User: The target is the Halobacterial output domain-containing protein from Geomonas.

Target sequence: MADEVKTHHDWDQVEHKTLFTIYFASQLDEANCESIEVLAESVERVDQRSIRADGTLVRFAGDIVEITSVI

Starting nanobody, numbered sequentially: QVQLQESGGGLVQAGGSLRLSCAASGSTSGIYATGWYRQAPGKEREFVATIRSDGGTEYADSVKGRFTISRDNAKNTVYLQMNSLKPEDTAVYYCAVLGRLGDSDLLFRRYWGQGTQVTVSS

Predicted complex (target, then binder):
Amino acid sequence: MADEVKTHHDWDQVEHKTLFTIYFASQLDEANCESIEVLAESVERVDQRSIRADGTLVRFAGDIVEITSVI
Amino acid sequence: QVQLQESGGGLVQAGGSLRLSCAASGSTSGIYATGWYRQAPGKEREFVATIRSDGGTEYADSVKGRFTISRDNAKNTVYLQMNSLKPEDTAVYYCAVLGRLGDSDLLFRRYWGQGTQVTVSS
């Protein structure tokens, strides 16, 4: 399960944000992936299990397999 | 958790219309957006339309001007009005909800309905 460090929310300021999908290895079945959606202006991978989304560090329960940005 | 029930699919002649419904139940207060996706046999699932909680909408280019997404907050139901249907619109249509994880402004989980078949004959 991905963990989040809480930050101040400004829901009315979504114009510059993209919905990223983070696929990470499932702890229940290593042949399958789980996914979490991240709403951010940018996402960068920090290590095998972590990204930084608009300055917030997010750590996933498994290795990140793929990051995509779609609506 | 959010539960979704799609309805309104069926068989229709090209040029015809259908209205799909997606009724949400359960923990609906954290819903950020509701969307429609579709998957034809042998193809990857593709985005169709979405409506955000603030009322903003987005459409795939292939459906702009023909499909309209709307929401009835009293019924917790999102609709997809599909006009001028073409055989290439044939697919299983899925409703999906983007629900907030806890109090997060950043993290969401997508929940999927079971799908409803739309078949457009020529």

Model: Every structure described here, and every gain, loss or lack of change, is a computed estimate and not a measurement.

User: The first round makes L98F and R100I in the binder's CDR3. Leu98 rests against target Leu19 and Glu37, and Arg100 against target Trp11. Are these replacements likely to reinforce the interaction?

Model: No, it is likely undermined, and severely. The variant has no reliable pose, so its contacts are unknown. A rigid ring may crowd the leucine's space, or isoleucine may fall short of the target tryptophan. The starting design remains the parent sequence.

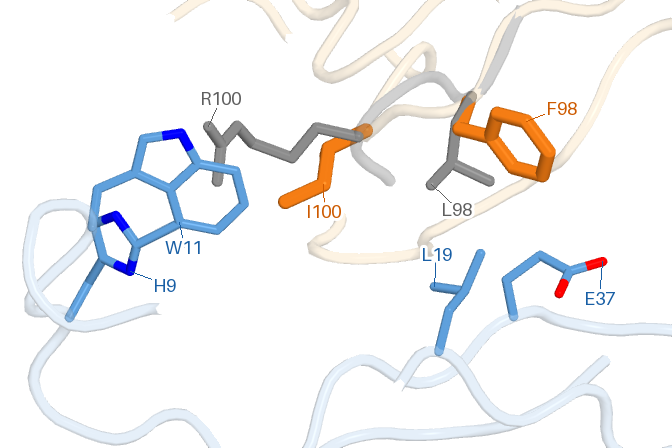
L98F and R100I overlaid on the parent pose near target Trp11, Leu19 and Glu37, with old side chains gray, new ones orange and target residues blue. Dashes in these pictures mark polar contacts in a single prediction; a bond that most other predictions lack is treated as absent in the text.

User: What is the expected affinity change for T57I with L101I? Binder Thr57, in CDR2, has no lasting target contact, while Leu101, in CDR3, lies against target Ile36.

Model: An increase is expected, and this becomes the parent sequence. The pose shifts, but binder Ile101 still meets target Ile36, and binder Ile57 finds no steady partner. The contacts do not explain the gain or show which replacement supplies it.

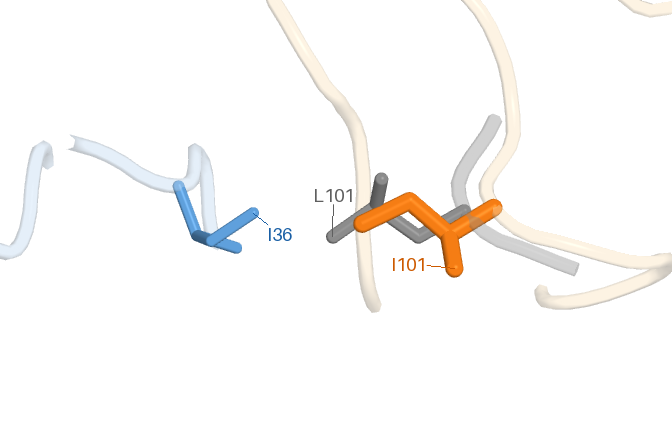
L101I beside target Ile36, with the old binder overlaid on the new pose.

User: In CDR3, Phe108 lies against target Leu39 and forms a backbone hydrogen bond with target Glu37, which also makes a salt bridge with binder Arg110. Does F108R with R110N help or hurt?

Model: It is predicted to hurt badly, leaving no dependable pose. The pair puts a charge beside a hydrophobic target side chain and removes the charge needed for the salt bridge, and either could account for the loss.

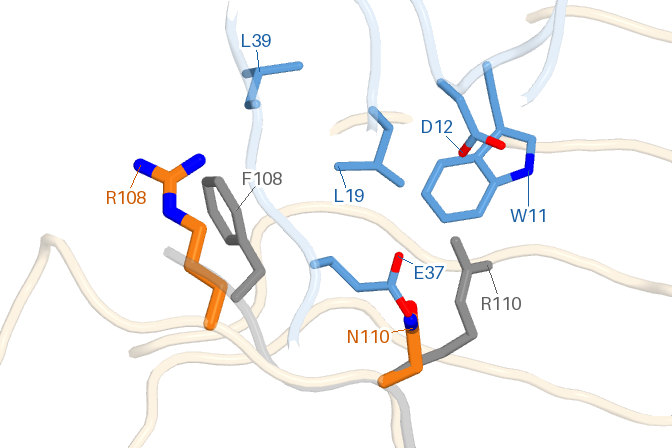
F108R and R110N near target Glu37 and Leu39.

User: Is Y59F with F108G neutral as far as binding goes? Binder Tyr59 has no regular target partner, whereas Phe108 engages target Glu37 and Leu39.

Model: No, it is modelled as highly detrimental, and the binder cannot be placed with confidence. Glycine removes the ring covering target Leu39 and may loosen the hydrogen-bonded backbone. That seems a likelier cause than the lost tyrosine hydroxyl.

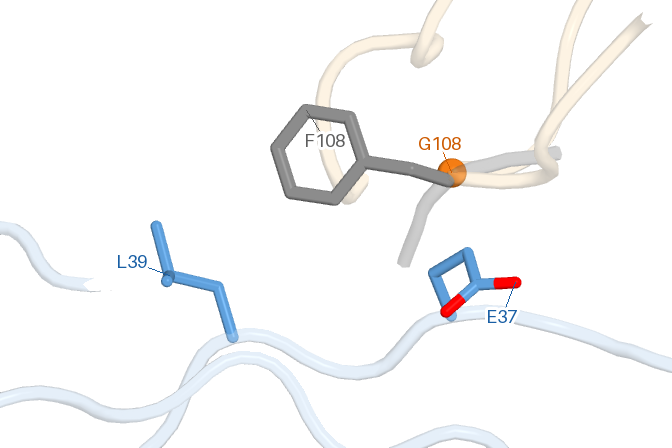
F108G beside target Glu37 and Leu39.

User: Does E58Y with L98M reduce binding? In the parent sequence, Glu58 of CDR2 makes no steady contact, and Leu98 touches target Leu19 and Glu37.

Model: Yes, predicted binding falls sharply. Yet binder Met98 keeps both of the leucine's partners, and Tyr58 gains contact with target Trp11. These contacts leave the loss unexplained, and they show that touching more of the target need not improve a design.

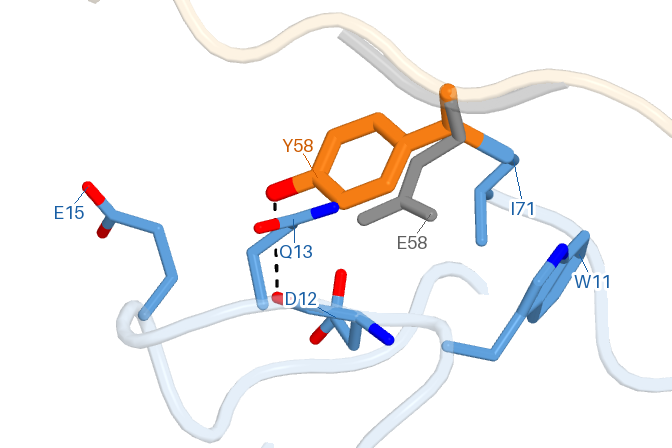
E58Y near target Trp11, Asp12 and Gln13.

User: Binder Tyr32, in CDR1, leans on target Leu39, while Glu58 has no fixed partner. Are Y32F and E58D likely to reinforce the interaction?

Model: No, it is likely left about as it is, so the parent sequence stays. Binder Phe32 still meets target Leu39, suggesting that the hydroxyl is dispensable. Binder Asp58 touches target Asp10, a meeting of like charges that probably offers little.

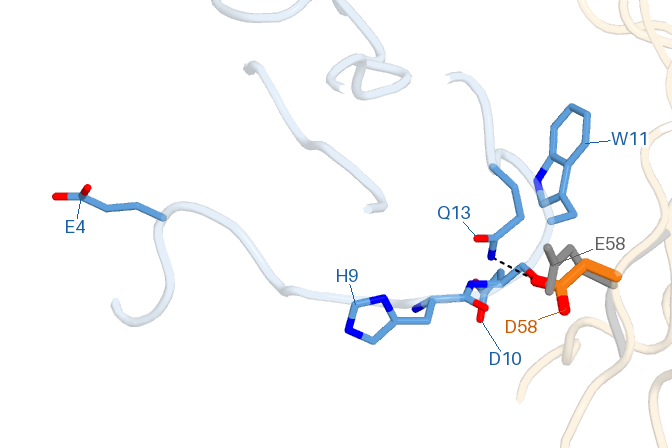
E58D near target His9, Asp10 and Trp11.

User: What affinity change is expected from R52N with F108G? Arg52, in CDR2, only grazes target Val14, and binder Phe108 holds target Glu37 and Leu39.

Model: A large decrease is expected, with no trustworthy pose. Glycine at binder position 108 fares equally poorly beside different companion replacements, which strengthens the inference that the phenylalanine matters.

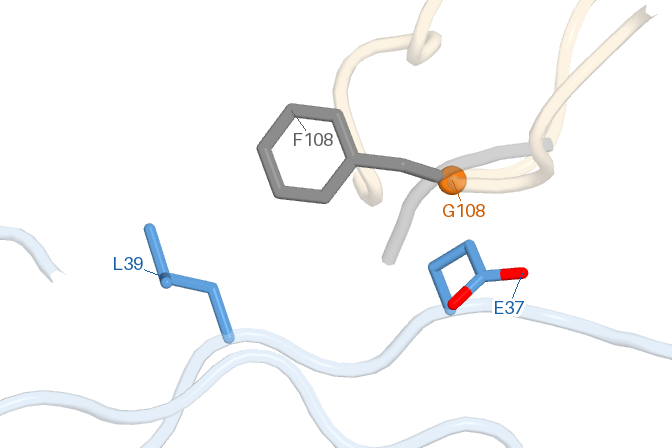
F108G with target Glu37 and Leu39.

User: Does R52I with E58K help or hurt? Between them, binder Arg52 and Glu58 offer only that light touch on target Val14.

Model: Neither, by prediction, and the pair is not carried forward. Binder Ile52 brushes target Val14, and Lys58 just reaches target Gln13. Removing one charge and reversing another has little net effect, as would suit positions at the rim of the interface.

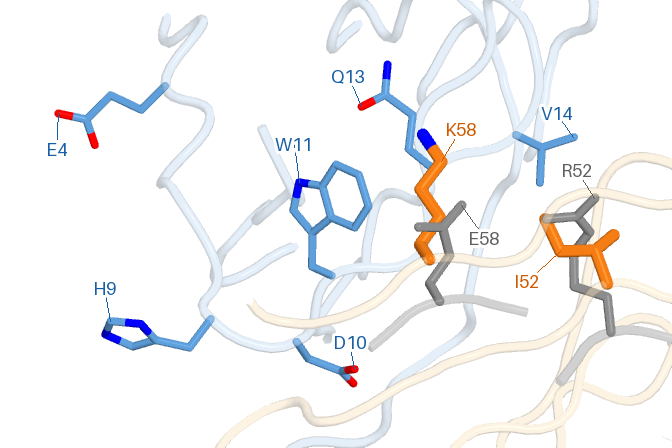
R52I and E58K near target Gln13 and Val14.

User: Is F108L with R110H a neutral change? These replace the binder's ring on target Leu39 and its salt bridge to target Glu37.

Model: No, it is computed to be very detrimental, and no convincing pose emerges. Leucine is hydrophobic but lacks the broad, flat face of phenylalanine, while histidine is shorter than arginine and mostly uncharged at neutral pH. Either difference could matter.

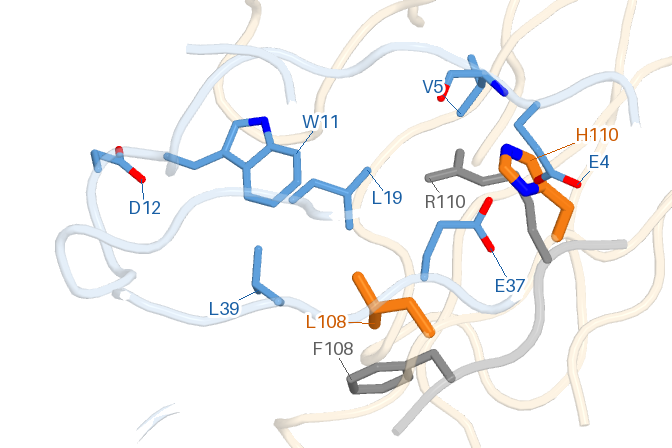
F108L and R110H near target Leu19, Glu37 and Leu39.

User: Binder Leu107 sits against target Val58, and Arg110 pairs with target Glu37. Does L107A with R110K reduce binding?

Model: Yes, it greatly reduces modelled binding and leaves the pose uncertain. Keeping a positive charge is not enough in this pair. Alanine may be too short to reach the target valine, or lysine may not reproduce arginine's hydrogen-bonding geometry.

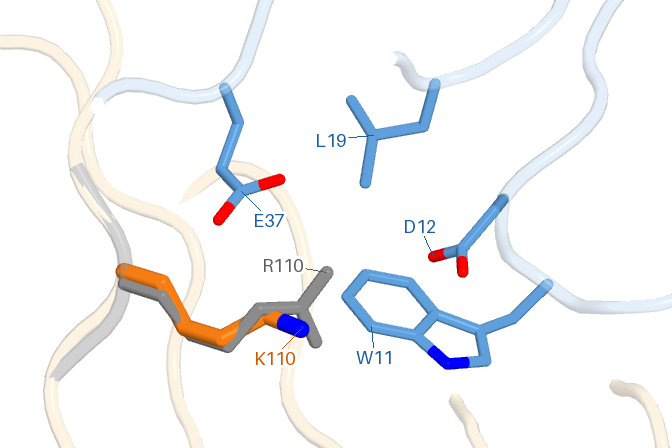
R110K near target Leu19 and Glu37.

User: Is the interaction likely to be reinforced by T50A with F108Y? Thr50, in CDR2, has no consistent contact, and binder Phe108 meets target Glu37 and Leu39.

Model: No, it is likely undermined, though less than in the earlier rounds that replace Phe108. Binder Tyr108 keeps the backbone bond to target Glu37 and the contact with Leu39, while binder Ala50 now touches target Trp11. The ring may preserve the arrangement while its hydroxyl suits the hydrophobic surface poorly, but T50A could also bear the cost.

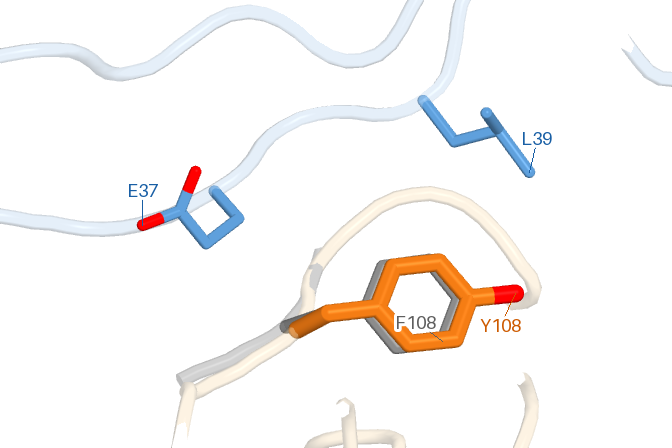
F108Y beside target Glu37 and Leu39.

User: What is the expected affinity change for G99H with L106F? In CDR3, Gly99 has no stable contact. Leu106 nestles against target Val38, Ala53 and Thr56 and shares a backbone hydrogen bond with target Leu39.

Model: An increase is predicted, and both replacements join the parent sequence. Binder Phe106 retains the backbone bond and lies against target Leu39, Ala53, Thr56 and Val58. The larger ring plausibly covers this mostly hydrophobic patch better. Binder His99 has no steady partner, though it could contribute by shaping the loop.

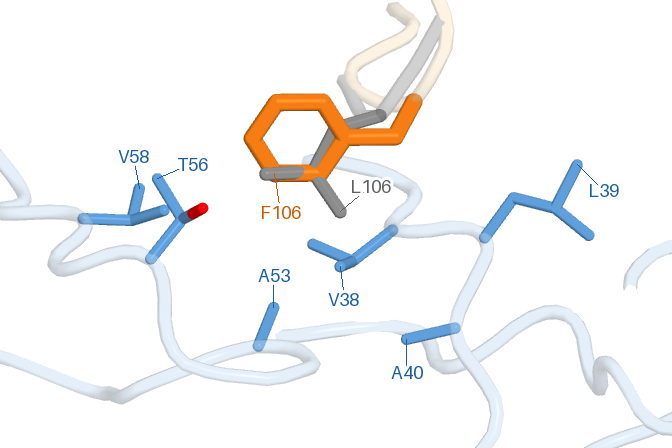
L106F among target Val38, Leu39, Ala53, Thr56 and Val58.

User: Does R52M with F108E help or hurt? Binder Arg52 still skims target Val14, and Phe108 still engages target Glu37 and Leu39.

Model: It is expected to hurt greatly, and the binder's placement is unresolved. Glutamate would bring a negative charge near target Glu37 while uncovering target Leu39, a more plausible cause than the change at the rim.

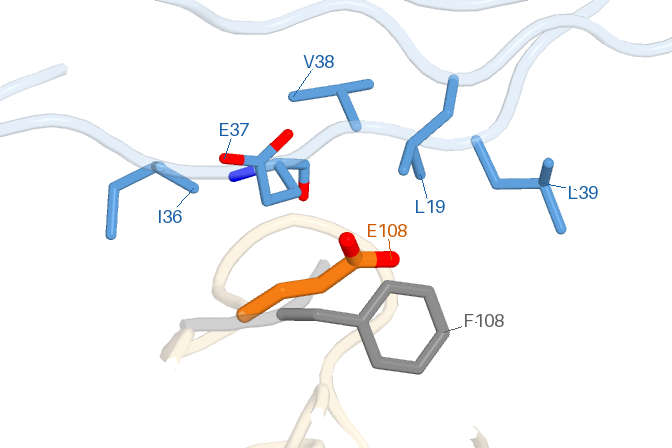
F108E near target Glu37, Val38 and Leu39.

User: Is I101P with F106M neutral for binding? Binder Ile101 contacts target Ile36, and Phe106 covers the patch around target Ala53 and Val58.

Model: No, the prediction is strongly detrimental, with no reliable pose. Proline restricts the backbone and may distort CDR3, while flexible methionine may cover the patch less well than a ring. Their effects cannot be separated here.

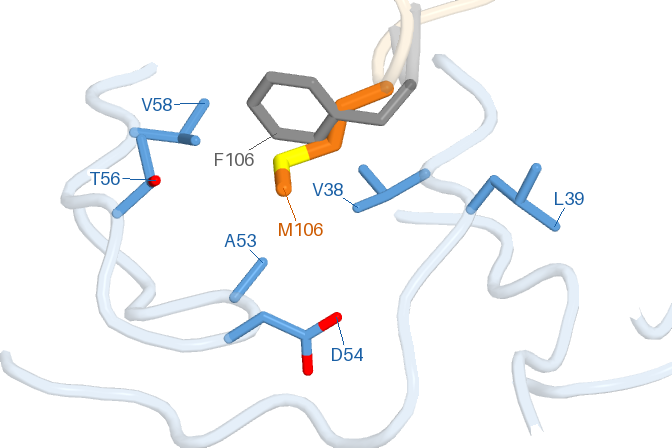
F106M near target Leu39, Ala53, Thr56 and Val58.

User: Does F106D with F108M reduce binding? Both binder rings touch target Leu39, and their backbones bond to target Leu39 and Glu37, respectively.

Model: Yes, computed binding drops steeply, and no pose is dependable. Both new residues could in principle make those backbone bonds, so the likely trouble is lost aromatic packing, along with the cost of burying a charged aspartate.

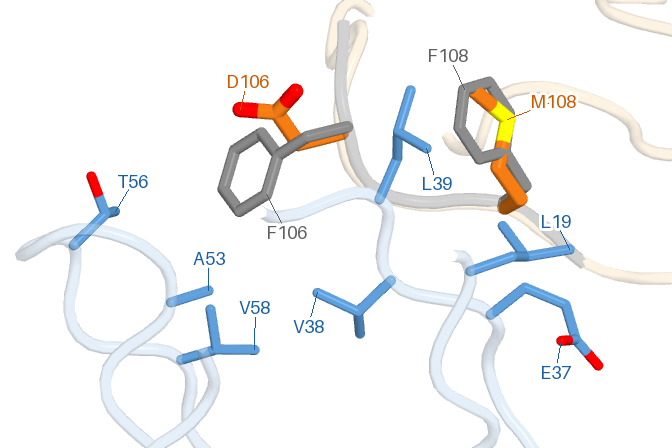
F106D and F108M near target Glu37, Leu39 and Val58.

User: Binder Ile101 touches target Ile36, while Arg110 lies along target Glu37 and forms its salt bridge. Are I101E and R110A likely to reinforce the interaction?

Model: No, it is likely much weakened, and the contacts cannot be assigned. Alanine cannot form the bridge, and glutamate is a poor partner for isoleucine. Both also make the loop more negative, which probably disfavors this acidic target.

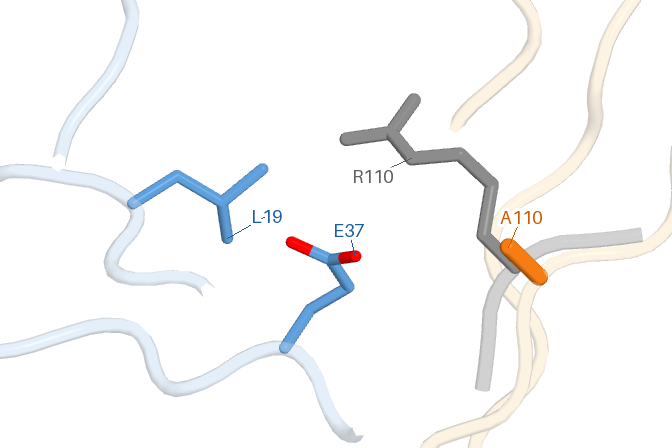
R110A beside target Leu19 and Glu37.

User: What affinity change is expected for L107N with F108Y? Binder Leu107 now rests on target Val38 and Val58, and Phe108 on target Leu39.

Model: A large predicted decrease, with no credible pose. Since binder Tyr108 keeps its contacts when paired with T50A, suspicion for the further loss falls on polar asparagine facing the target's valines.

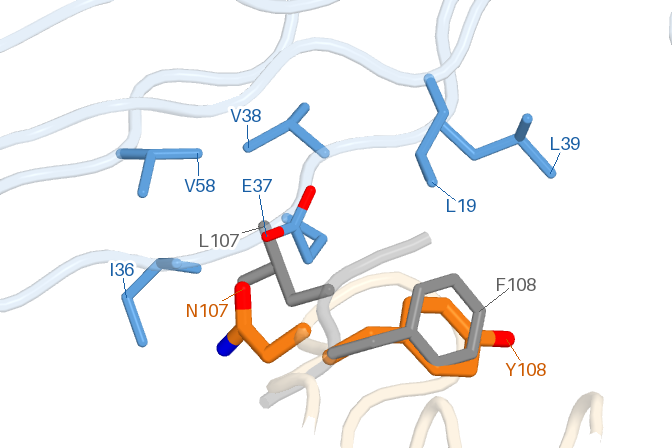
L107N and F108Y near target Val38, Leu39 and Val58.

User: Does F106K with R109E help or hurt? Binder Phe106 spans target Leu39, Ala53, Thr56 and Val58, while Arg109 lightly brushes target Ser35 and Ile36.

Model: It hurts predicted binding severely. Binder Lys106 keeps the backbone bond to target Leu39 but loses the ring's packing. Binder Glu109 settles against target Ile36, and Phe108 adds packing against target Glu37. These apparently cannot make up for the uncovered patch, although the charge reversal may also be costly.

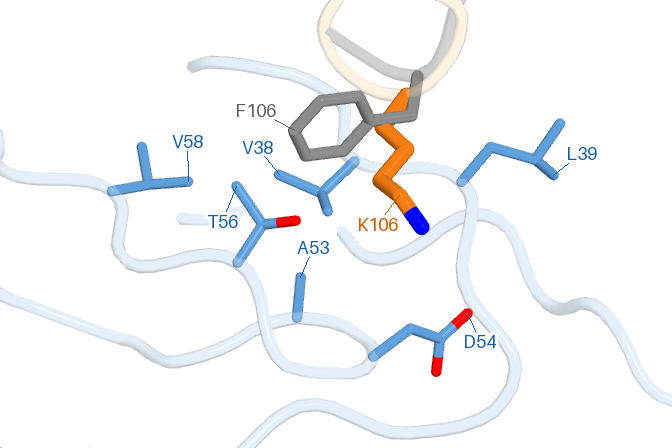
F106K near target Leu39, Ala53, Thr56 and Val58.

User: Is E58M with I101L a neutral change? Binder Glu58 has no persistent contact, and Ile101 lies against target Ile36.

Model: Yes, it is modelled as roughly neutral, so the parent sequence stays. Binder Leu101 keeps target Ile36, and Met58 grazes target His8 and Asp10. Binder Tyr32 gains contact with target Trp11, whose backbone now hydrogen bonds with binder Arg52. Leucine and isoleucine both seem acceptable at position 101, which cautions against crediting the earlier gain to L101I alone.

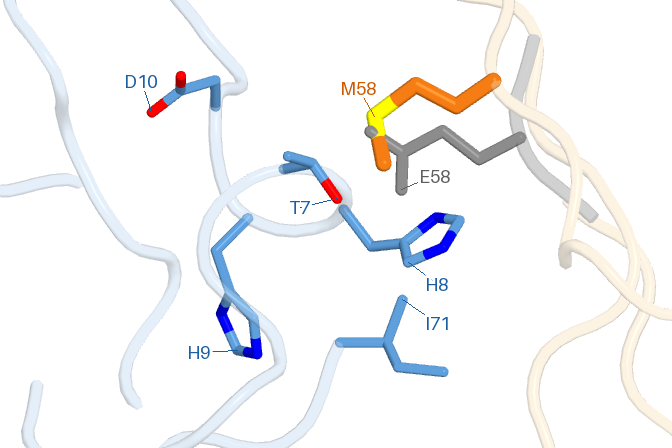
E58M near target His8 and Asp10.

User: Which design is best overall?

Model: The one carrying T57I, G99H, L101I and L106F. It is predicted to bind far better than the start, with moderate confidence in its modelled interface.

Its sequence: QVQLQESGGGLVQAGGSLRLSCAASGSTSGIYATGWYRQAPGKEREFVATIRSDGGIEYADSVKGRFTISRDNAKNTVYLQMNSLKPEDTAVYYCAVLHRIGDSDFLFRRYWGQGTQVTVSS

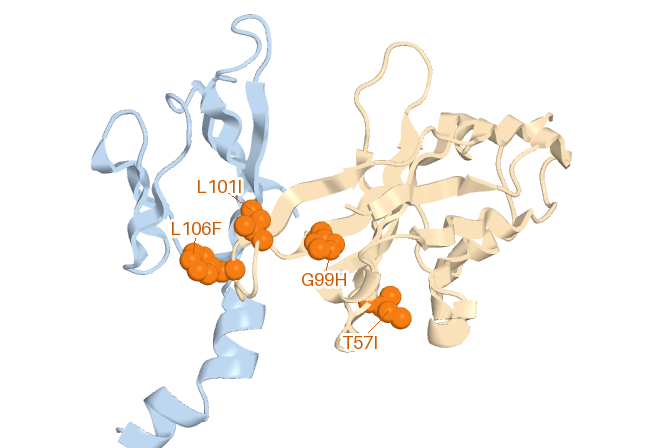
The whole final complex, with the target pale blue, the binder pale orange and side chains that differ from the start as orange spheres.

User: What does this target want from a binder?

Model: The predictions favor a CDR3 that runs along a target strand, with binder positions 106 and 108 making backbone hydrogen bonds to target Leu39 and Glu37. They favor phenylalanine at both, the first covering target Leu39, Ala53, Thr56 and Val58 and the second resting on Leu39. Around these, they favor aliphatic binder residues: Leu107 on target Val38 and Val58, Leu98 on target Leu19 and Glu37, and isoleucine or leucine at 101 on target Ile36. Binder Arg110 supplies the salt bridge to target Glu37.

Because the replacements come in pairs, each preference is an inference. Binder positions 52 and 58 accept several side chains without clear benefit. The predictions argue against charges at 101, 106 or 108, proline at 101, small or polar residues at 107, replacing Leu98 or Arg110, and giving up either phenylalanine.